The target is a bacterial divalent cation tolerance protein, and the binder is a nanobody, numbered sequentially along its chain rather than by an antibody scheme.

Target sequence: MNIIVYTTCPNEEVARTISHKVVTERLAACVHRHQAGTSVYEWEGRVEEDSEILLMIKTKEKLYEPLEAAILEAHPYDVPEIIAVSIDNGLAAYLRWIDHLD

Starting nanobody: QVQLQESGGGLVQAGGSLRLSCAASERTPSISLMGWFRQGPGKEREFAAAIDWKLEYTYYADSVKGRFTISRDNDKNTVYLQMNSLKPDDTAVYYCAARLKRYSPPMYRPSAYDYWGQGTQVTVSS

Predicted complex (target, then binder):
Amino acid sequence: MNIIVYTTCPNEEVARTISHKVVTERLAACVHRHQAGTSVYEWEGRVEEDSEILLMIKTKEKLYEPLEAAILEAHPYDVPEIIAVSIDNGLAAYLRWIDHLD
Amino acid sequence: QVQLQESGGGLVQAGGSLRLSCAASERTPSISLMGWFRQGPGKEREFAAAIDWKLEYTYYADSVKGRFTISRDNDKNTVYLQMNSLKPDDTAVYYCAARLKRYSPPMYRPSAYDYWGQGTQVTVSS
Repeated sequence: MNIIVYTTCPNEEVARTISHKVVTERLAACVHRHQAGTSVYEWEGRVEEDSEILLMIKTKEKLYEPLEAAILEAHPYDVPEIIAVSIDNGLAAYLRWIDHLD
Repeated sequence: QVQLQESGGGLVQAGGSLRLSCAASERTPSISLMGWFRQGPGKEREFAAAIDWKLEYTYYADSVKGRFTISRDNDKNTVYLQMNSLKPDDTAVYYCAARLKRYSPPMYRPSAYDYWGQGTQVTVSS
């Protein structure tokens, strides 16, 4: 089964490093790197806003665990956002392309 | 306790360069981020640059990106801020700061940093 894994990065350098690492190591078929957006969250009793970059990583479910480990090696956050969602439907040829990983 | 000492400030003509240094009295295993904030006349202290100590990622405020470069010297517990193409708007007291824990956000907020230097004045004349 195919999944999308999201992670958020503090800047372009981190986003580029992670995206190239996971594709080079064949842990993802591709990564779409979004333009910087705003993350809103609570920190020490205050609502904070940060500019962050979302990575949309397309891979197969069986590669989730090694993908997570590779992201953790390169991610500067103590508890980074790494979440997966299932791809329920898609263009068959595109989904087969993702499946050719390992 | 970590003490931070800045040096390298001074007076410079617009378009010129300065290199700031910040030496830590000791490196603890938990220092994860070191960086620079600045406070101009009548302004709040604002983020300028930081470097992740382990992974060496660098972070810059938009106002200094491309002109300032942060770096570190492993052997000397020191971070540097190379400031090129200086403008009068860069005039400020520059403060070194260190975070003992991994940053998760906000690195641009002074409250996220555990240790601070006394500051060094940078004045850019037109």

The site spans helices, strands and loops of the target, mixing aromatic residues (Tyr41, Trp43, Tyr77), prolines (Pro10, Pro76) and acids (Glu44, Glu48, Asp50, Asp78). Every structure and outcome here comes from prediction, not measurement. Each variant is built on the current lead, the best design so far, and compared with it.

## Leucine 55

The starting nanobody has no reliable docked position, so its contacts are unknown. What does L55I, which moves a side-chain branch in CDR2, do?

It is predicted to be harmful. The variant has no dependable placement either, leaving no contacts to explain why.

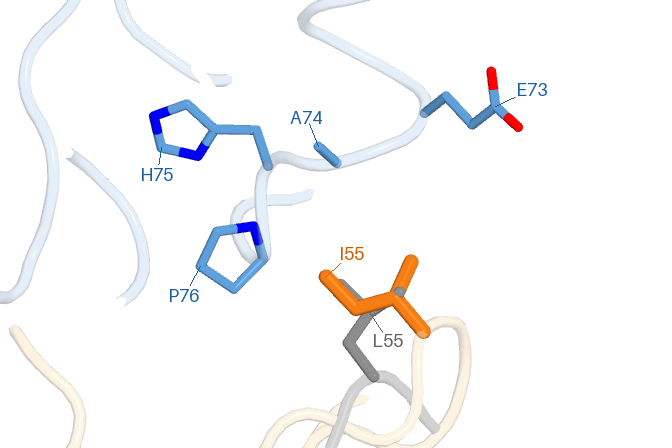
L55I near the target's Glu73, Ala74, His75 and Pro76, with the old side chain gray, the new one orange and target residues blue. Throughout, dashed lines are the polar contacts of just the one model drawn; the description keeps to bonds found in a majority of the models.

## Tyrosine 57 and proline 105

Y57S removes a CDR2 ring and P105V loosens the CDR3 backbone, both at positions without known partners. How does the pair fare?

The pair is expected to reduce affinity. Docking remains uncertain, and the cause is unclear.

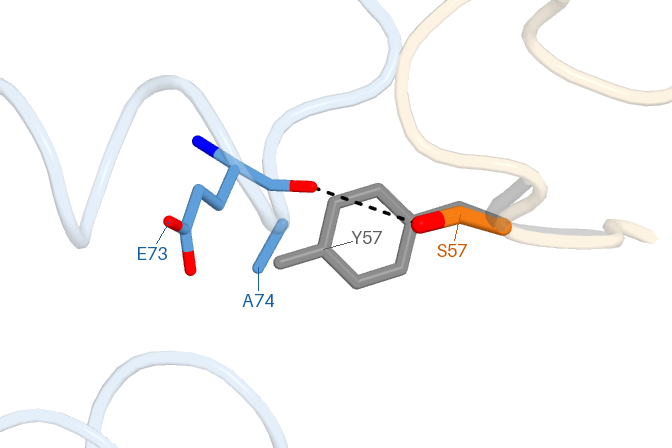
Y57S near the target's Glu73 and Ala74, with the old binder laid onto the new pose.

## Tyrosine 103 and proline 105

Still without contacts to go on, what happens when Y103N and P105Y shift an aromatic ring two places along CDR3?

This is predicted to be harmful. With no trustworthy complex to inspect, neither change can be singled out.

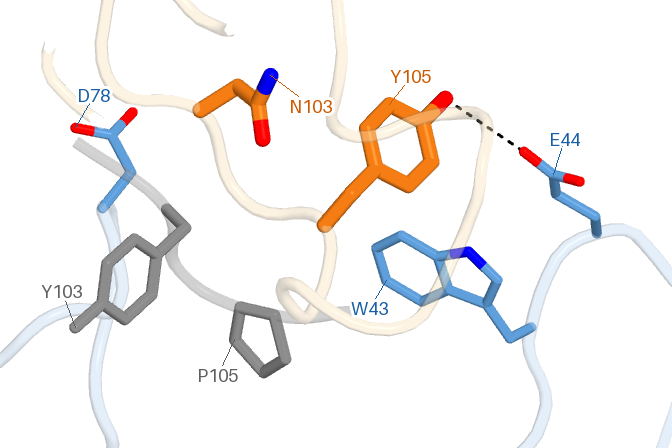
P105Y and Y103N near the target's Trp43, Glu44 and Asp78, with the old binder laid onto the new pose.

## Three CDR3 positions

R102I, P106T and S111R remove one positive charge, replace a proline and add a charge farther along. None of the old residues has established contacts. What follows?

The trio is expected to enhance affinity and becomes the current lead, now with a well-defined pose. Ile102 rests on the target's Tyr77 and bonds through its backbone to Asp78. Thr106 hydrogen-bonds to the target's Tyr41 and Asp50 and lies against Trp43. Arg111 forms salt bridges with the target's Glu44 and Glu48, despite Arg46 nearby. All three plausibly suit this aromatic, acidic surface, though their shares cannot be separated.

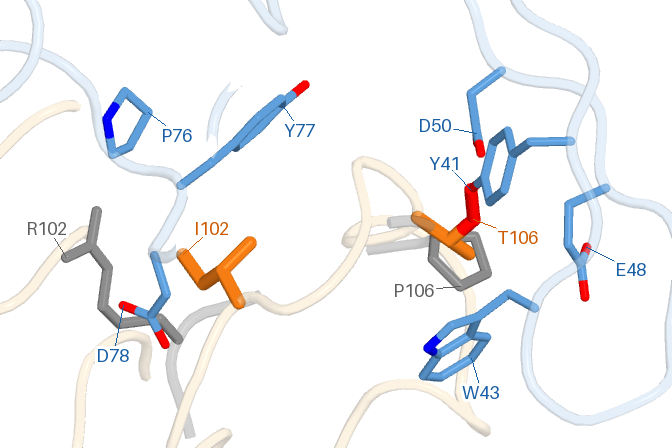
R102I and P106T among the target's Tyr41, Trp43, Asp50, Tyr77 and Asp78.

## Methionine 107

The binder's Met107 lies against the target's Pro10 and Tyr77. What does an aromatic ring, M107F, do here?

It is predicted to be harmless but no advance, so the lead stays. Phe107 keeps both partners, while the binder's Tyr108 loses a hydrogen bond to the Pro10 backbone. Either hydrophobic side chain seems to fit.

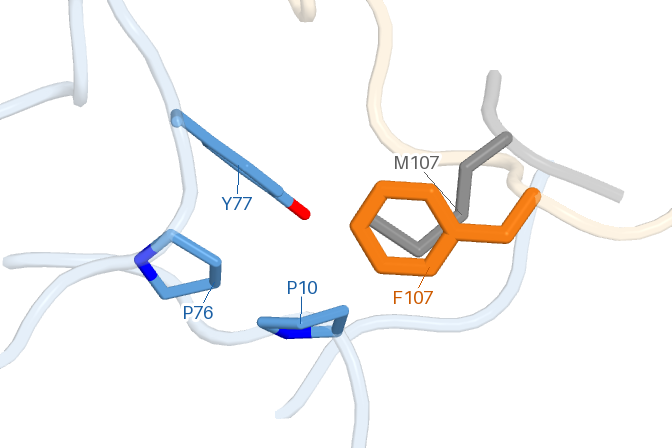
M107F beside the target's Pro10, Pro76 and Tyr77.

## Two tyrosines and an isoleucine

The binder's Tyr57 covers the target's Glu13, Val14, Thr17, Ala74 and Pro76, Tyr59 covers Pro10 and Asn11, and Ile102 meets Tyr77 and Asp78. What do Y57N, Y59K and I102V do together?

They are expected to reduce affinity sharply, and the pose becomes unreliable. Losing two rings from a largely uncharged patch is a likely cause, although valine may contribute.

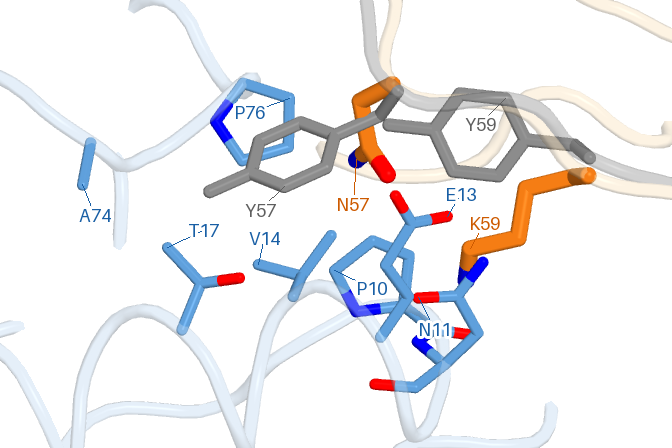
Y57N and Y59K near the target's Pro10, Asn11, Val14 and Pro76, with the variant laid onto the earlier pose.

## Positions 56, 107 and 108

The binder's Glu56 has no stable partner, Met107 touches the target's Pro10 and Tyr77, and Tyr108 bonds to the Pro10 backbone. How do E56G, M107P and Y108F fare?

The combination is predicted to be harmful. Gly56 also lacks a partner, Pro107 only grazes the target's Tyr77, and Phe108, without a hydroxyl, merely brushes Pro10. The thinner cover over Pro10 may outweigh new contacts from the binder's Asp52 and Lys54.

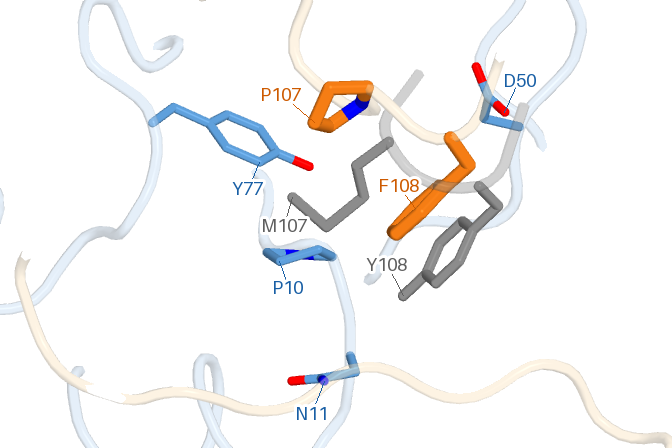
Y108F and M107P near the target's Pro10, Asn11, Asp50 and Tyr77.

## Tyrosine 59 and lysine 101

The binder's Tyr59 sits on the target's Pro10 and Asn11, and Lys101 on Asp78. What comes of Y59R with K101T?

A large drop in affinity is expected, and no credible pose remains. Twice now, a positive charge has replaced Tyr59 with this result, suggesting that its ring matters, though other changes came along both times.

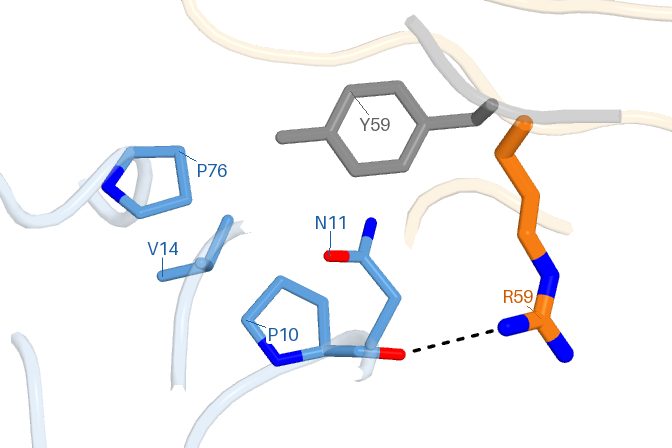
Y59R near the target's Pro10, Asn11, Val14 and Pro76.

## Threonine 106 and arginine 111

The binder's Thr106 bonds to the target's Tyr41 and Asp50, while Arg111 pairs with Glu44 and Glu48. What is the effect of T106I with R111K?

It is predicted to be harmful, and the docking turns uncertain. Isoleucine lacks threonine's hydroxyl, and lysine cannot make as many hydrogen bonds as arginine; either could be responsible.

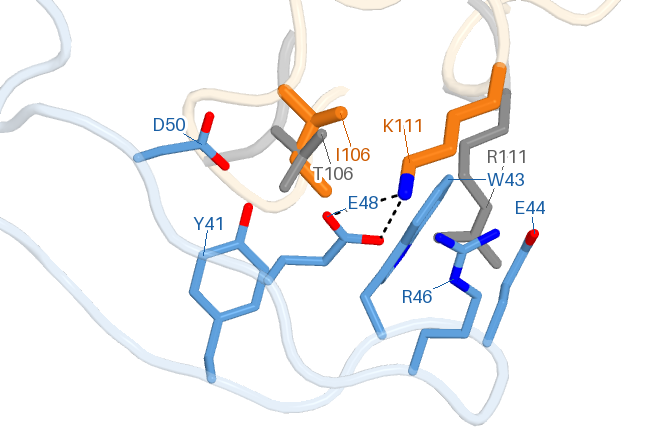
T106I and R111K near the target's Tyr41, Trp43, Glu44, Glu48 and Asp50.

## Tyrosine 59 and isoleucine 102

Y59F removes a hydroxyl from the ring on the target's Pro10 and Asn11. I102D puts an acid where isoleucine meets the target's Tyr77 and Asp78. How does this variant compare?

It is predicted to be harmless, without displacing the lead. Phe59 keeps its partners and adds the target's Val14 and Pro76, supporting the idea that the ring is what counts. Asp102 loses the target's Tyr77 but retains a backbone bond to Asp78, so gains and losses may cancel.

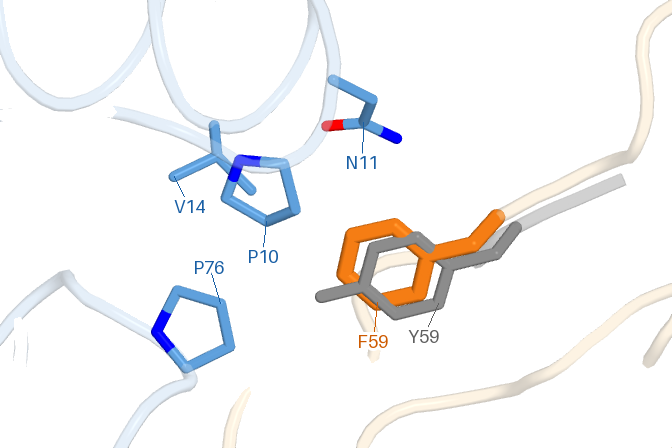
Y59F beside the target's Pro10, Asn11, Val14 and Pro76.

## Serine 104

The binder's Ser104 leans on the target's Trp43. What happens when S104G removes its side chain?

The change is predicted to be helpful and joins the current lead. Gly104 only skims the target's Tyr41 and Trp43. Elsewhere, the binder's Lys54 gains bonds to the target backbone at Leu72, His75 and Tyr77, while Tyr57 and Tyr59 lose some packing. Glycine's small size or flexibility probably lets CDR3 settle differently.

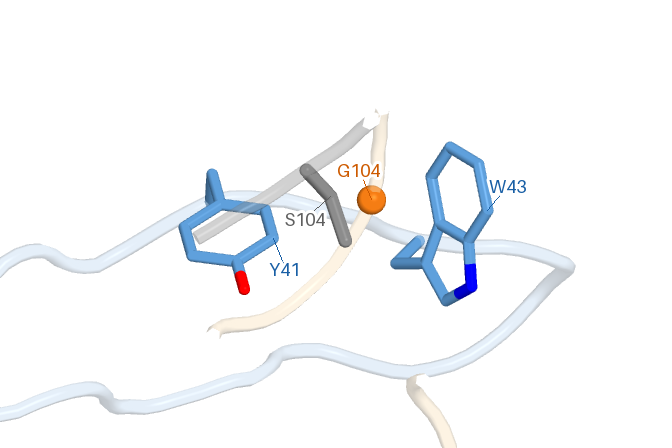
S104G beside the target's Tyr41 and Trp43.

## Isoleucine 102 and glycine 104

In this lead, Ile102 touches the target's Val79, and Gly104 has only faint contact with Tyr41 and Trp43. What do two hydroxyls, from I102T and G104S, bring?

They are expected to reduce affinity, even though Thr102 bonds to the target's Trp43 and Asp78, and Ser104 to Tyr41. Giving up glycine plausibly costs more than those bonds return, but threonine may share the blame.

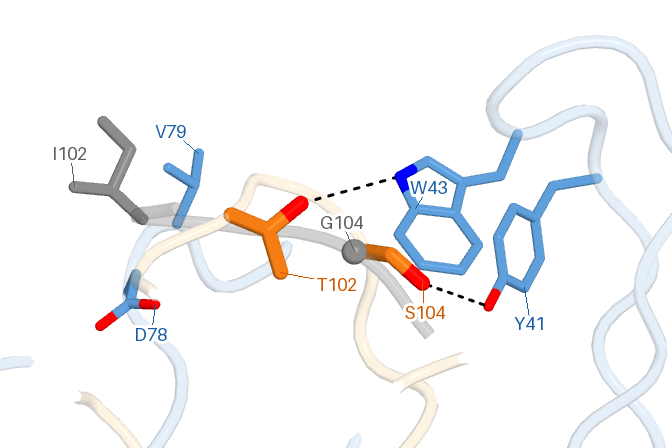
I102T and G104S among the target's Tyr41, Trp43, Asp78 and Val79.

## Positions 55, 101 and 103

The binder's Leu55 meets the target's Glu73, Ala74 and His75, Lys101 meets Trp43 and Glu44, and Tyr103 meets Trp43 and Val79. Where do L55P, K101F and Y103H leave things?

The set is predicted to be harmless, and the lead is unchanged. Pro55 shifts toward the target's Pro76, Phe101 settles on Asp78 and Val79, and His103 keeps tyrosine's partners. Added packing may offset the lost Lys101 salt bridge and the binder's lost Lys54 bonds.

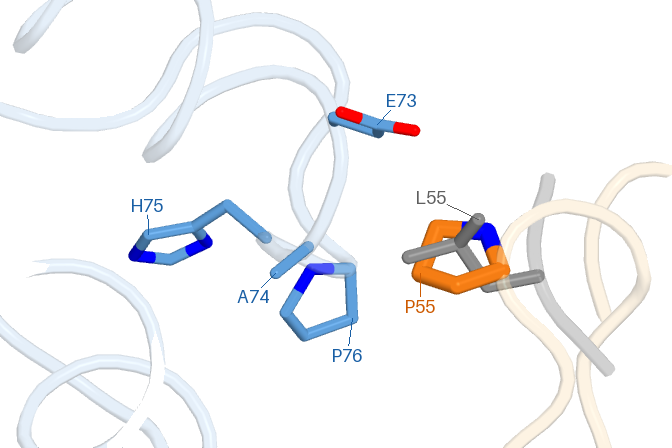
L55P beside the target's Glu73, Ala74, His75 and Pro76.

## Threonine 106 and methionine 107

The binder's Thr106 now bonds to the target's Asp50 and touches Glu52, while Met107 rests on Pro10. What about T106P with M107R?

The pair is predicted to be very harmful. Pro106 moves onto the target's Pro10 and Tyr77, and Arg107 hardly reaches Tyr41 and Trp43. The loop seems to slip, perhaps because proline cannot donate hydrogen bonds and arginine poorly replaces a hydrophobic residue.

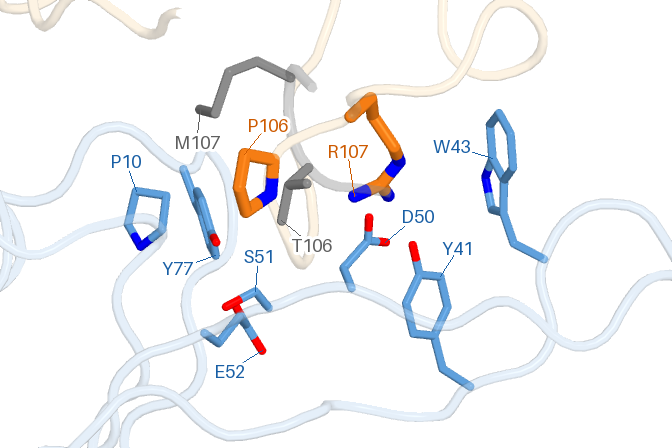
T106P and M107R near the target's Pro10, Tyr41, Trp43, Asp50 and Tyr77.

## Aspartate 52 and arginine 111

The binder's Asp52 touches the target's Pro76, and Arg111 bonds to the Trp43 and Glu44 backbone and pairs with Glu48. How do D52N and R111K fare?

Affinity is expected to fall. Asn52 scarcely meets the target's Pro76, and Lys111 loses arginine's bonds while staying near the like-charged Arg46. Positive charge alone appears insufficient here, although R111K is again not tested by itself.

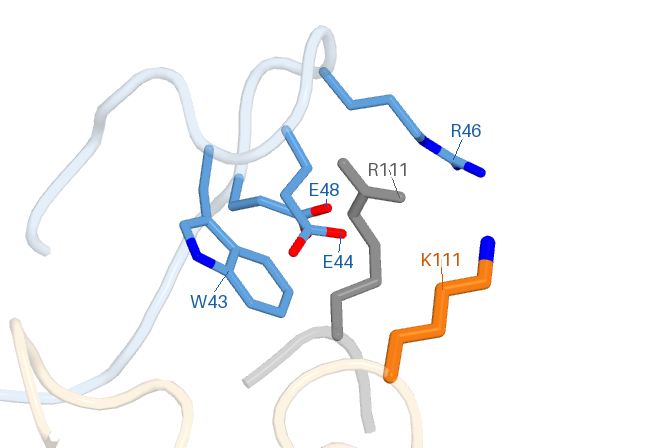
R111K near the target's Trp43, Glu44, Arg46 and Glu48.

## Serine 32

In CDR1, Ser32 just brushes the target's Asp78. What does S32K do?

It is expected to enhance affinity and is carried forward. Lys32 makes only light contact with the target's Pro76 and Asp78, though its charge may suit that acid. The binder's Tyr57 regains the target's Glu13 and Thr17, and the binder's Thr58 bonds to Asn11, while the Lys54 bonds disappear. The benefit may be partly indirect.

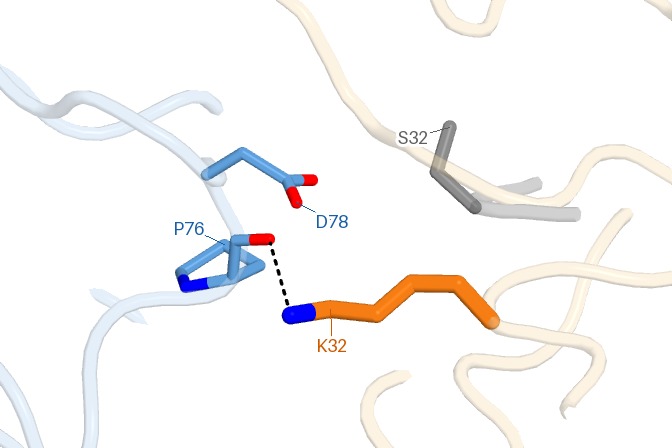
S32K near the target's Pro76 and Asp78.

## Glycine 104

The binder's Gly104 now sits at the edge of the target's Tyr77. What does one methyl group, G104A, do?

It is predicted to be harmful. Ala104 makes the same faint contact, so contacts do not explain the loss. Since serine also trails glycine, the loop may need a backbone shape that glycine adopts most easily.

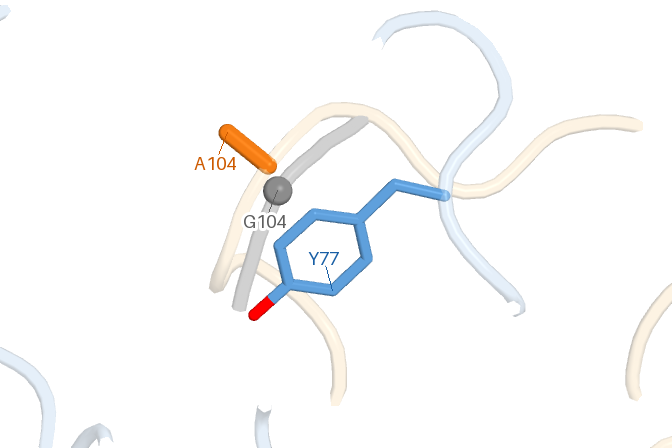
G104A beside the target's Tyr77.

## Arginine 99 and methionine 107

The binder's Arg99 has no lasting contact with the target, and Met107 lies on the target's Pro10. What results from R99L with M107F?

Together they are predicted to be helpful and become the current lead. Leu99 also stays off the target, Phe107 keeps Pro10, and the binder's Arg111 loses a salt bridge to Glu44, so contacts offer no clear reason. M107F alone was neutral earlier, hinting that Leu99 shapes the loop, but the lead has changed since then.

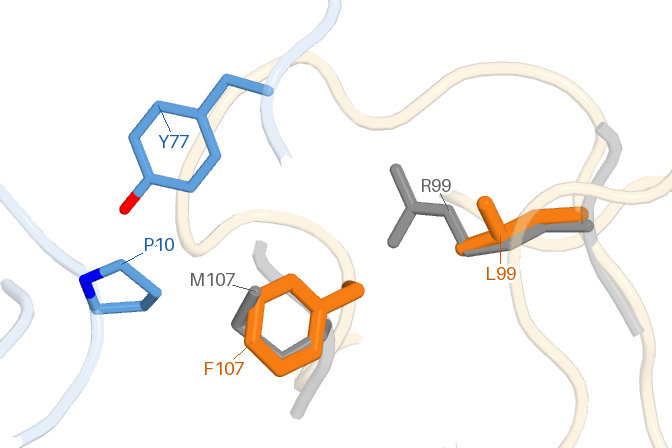
M107F and R99L, with the target's Pro10 and Tyr77.

## What this target wants

The best design carries S32K, R99L, R102I, S104G, P106T, M107F and S111R. It has a confidently modelled interface and is expected to bind far better than the start.

Its sequence: QVQLQESGGGLVQAGGSLRLSCAASERTPSIKLMGWFRQGPGKEREFAAAIDWKLEYTYYADSVKGRFTISRDNDKNTVYLQMNSLKPDDTAVYYCAALLKIYGPTFYRPRAYDYWGQGTQVTVSS

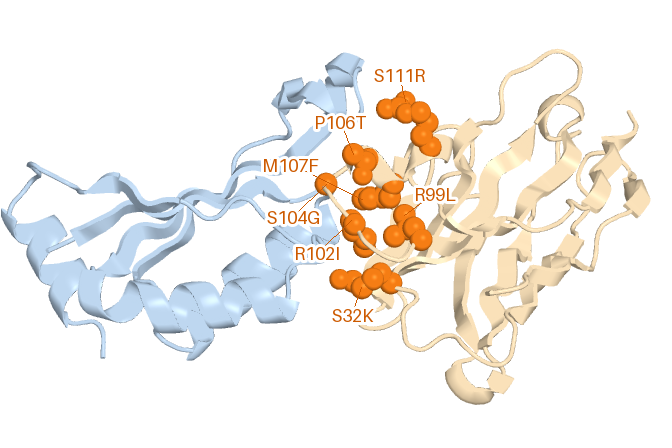
The whole final complex, with the target pale blue, the binder pale orange and side chains that differ from the start as orange spheres.

The predictions favor aromatic rings at binder positions 57 and 59, covering the target's Pro10, Asn11, Val14 and Pro76, and a sizeable hydrophobic residue at 107 on Pro10. The binder's Ile102 bonds through its backbone to the target's Asp78, Pro105 packs among Tyr41, Asp50, Glu52 and Tyr77, and Thr106 lies on Tyr41 and Trp43. Glycine is preferred at binder position 104.

They also favor positive charges facing the target's acids: in the best design, the binder's Lys32 pairs with Asp78, Arg109 with Glu48 and Asp50, and Arg111 with Glu48.

Serine and alanine at binder position 104 are best avoided. On less certain evidence from combined changes, so are small polar residues at 57, positive charges at 59 or 107, proline at 106 or 107, isoleucine at 106 and lysine at 111.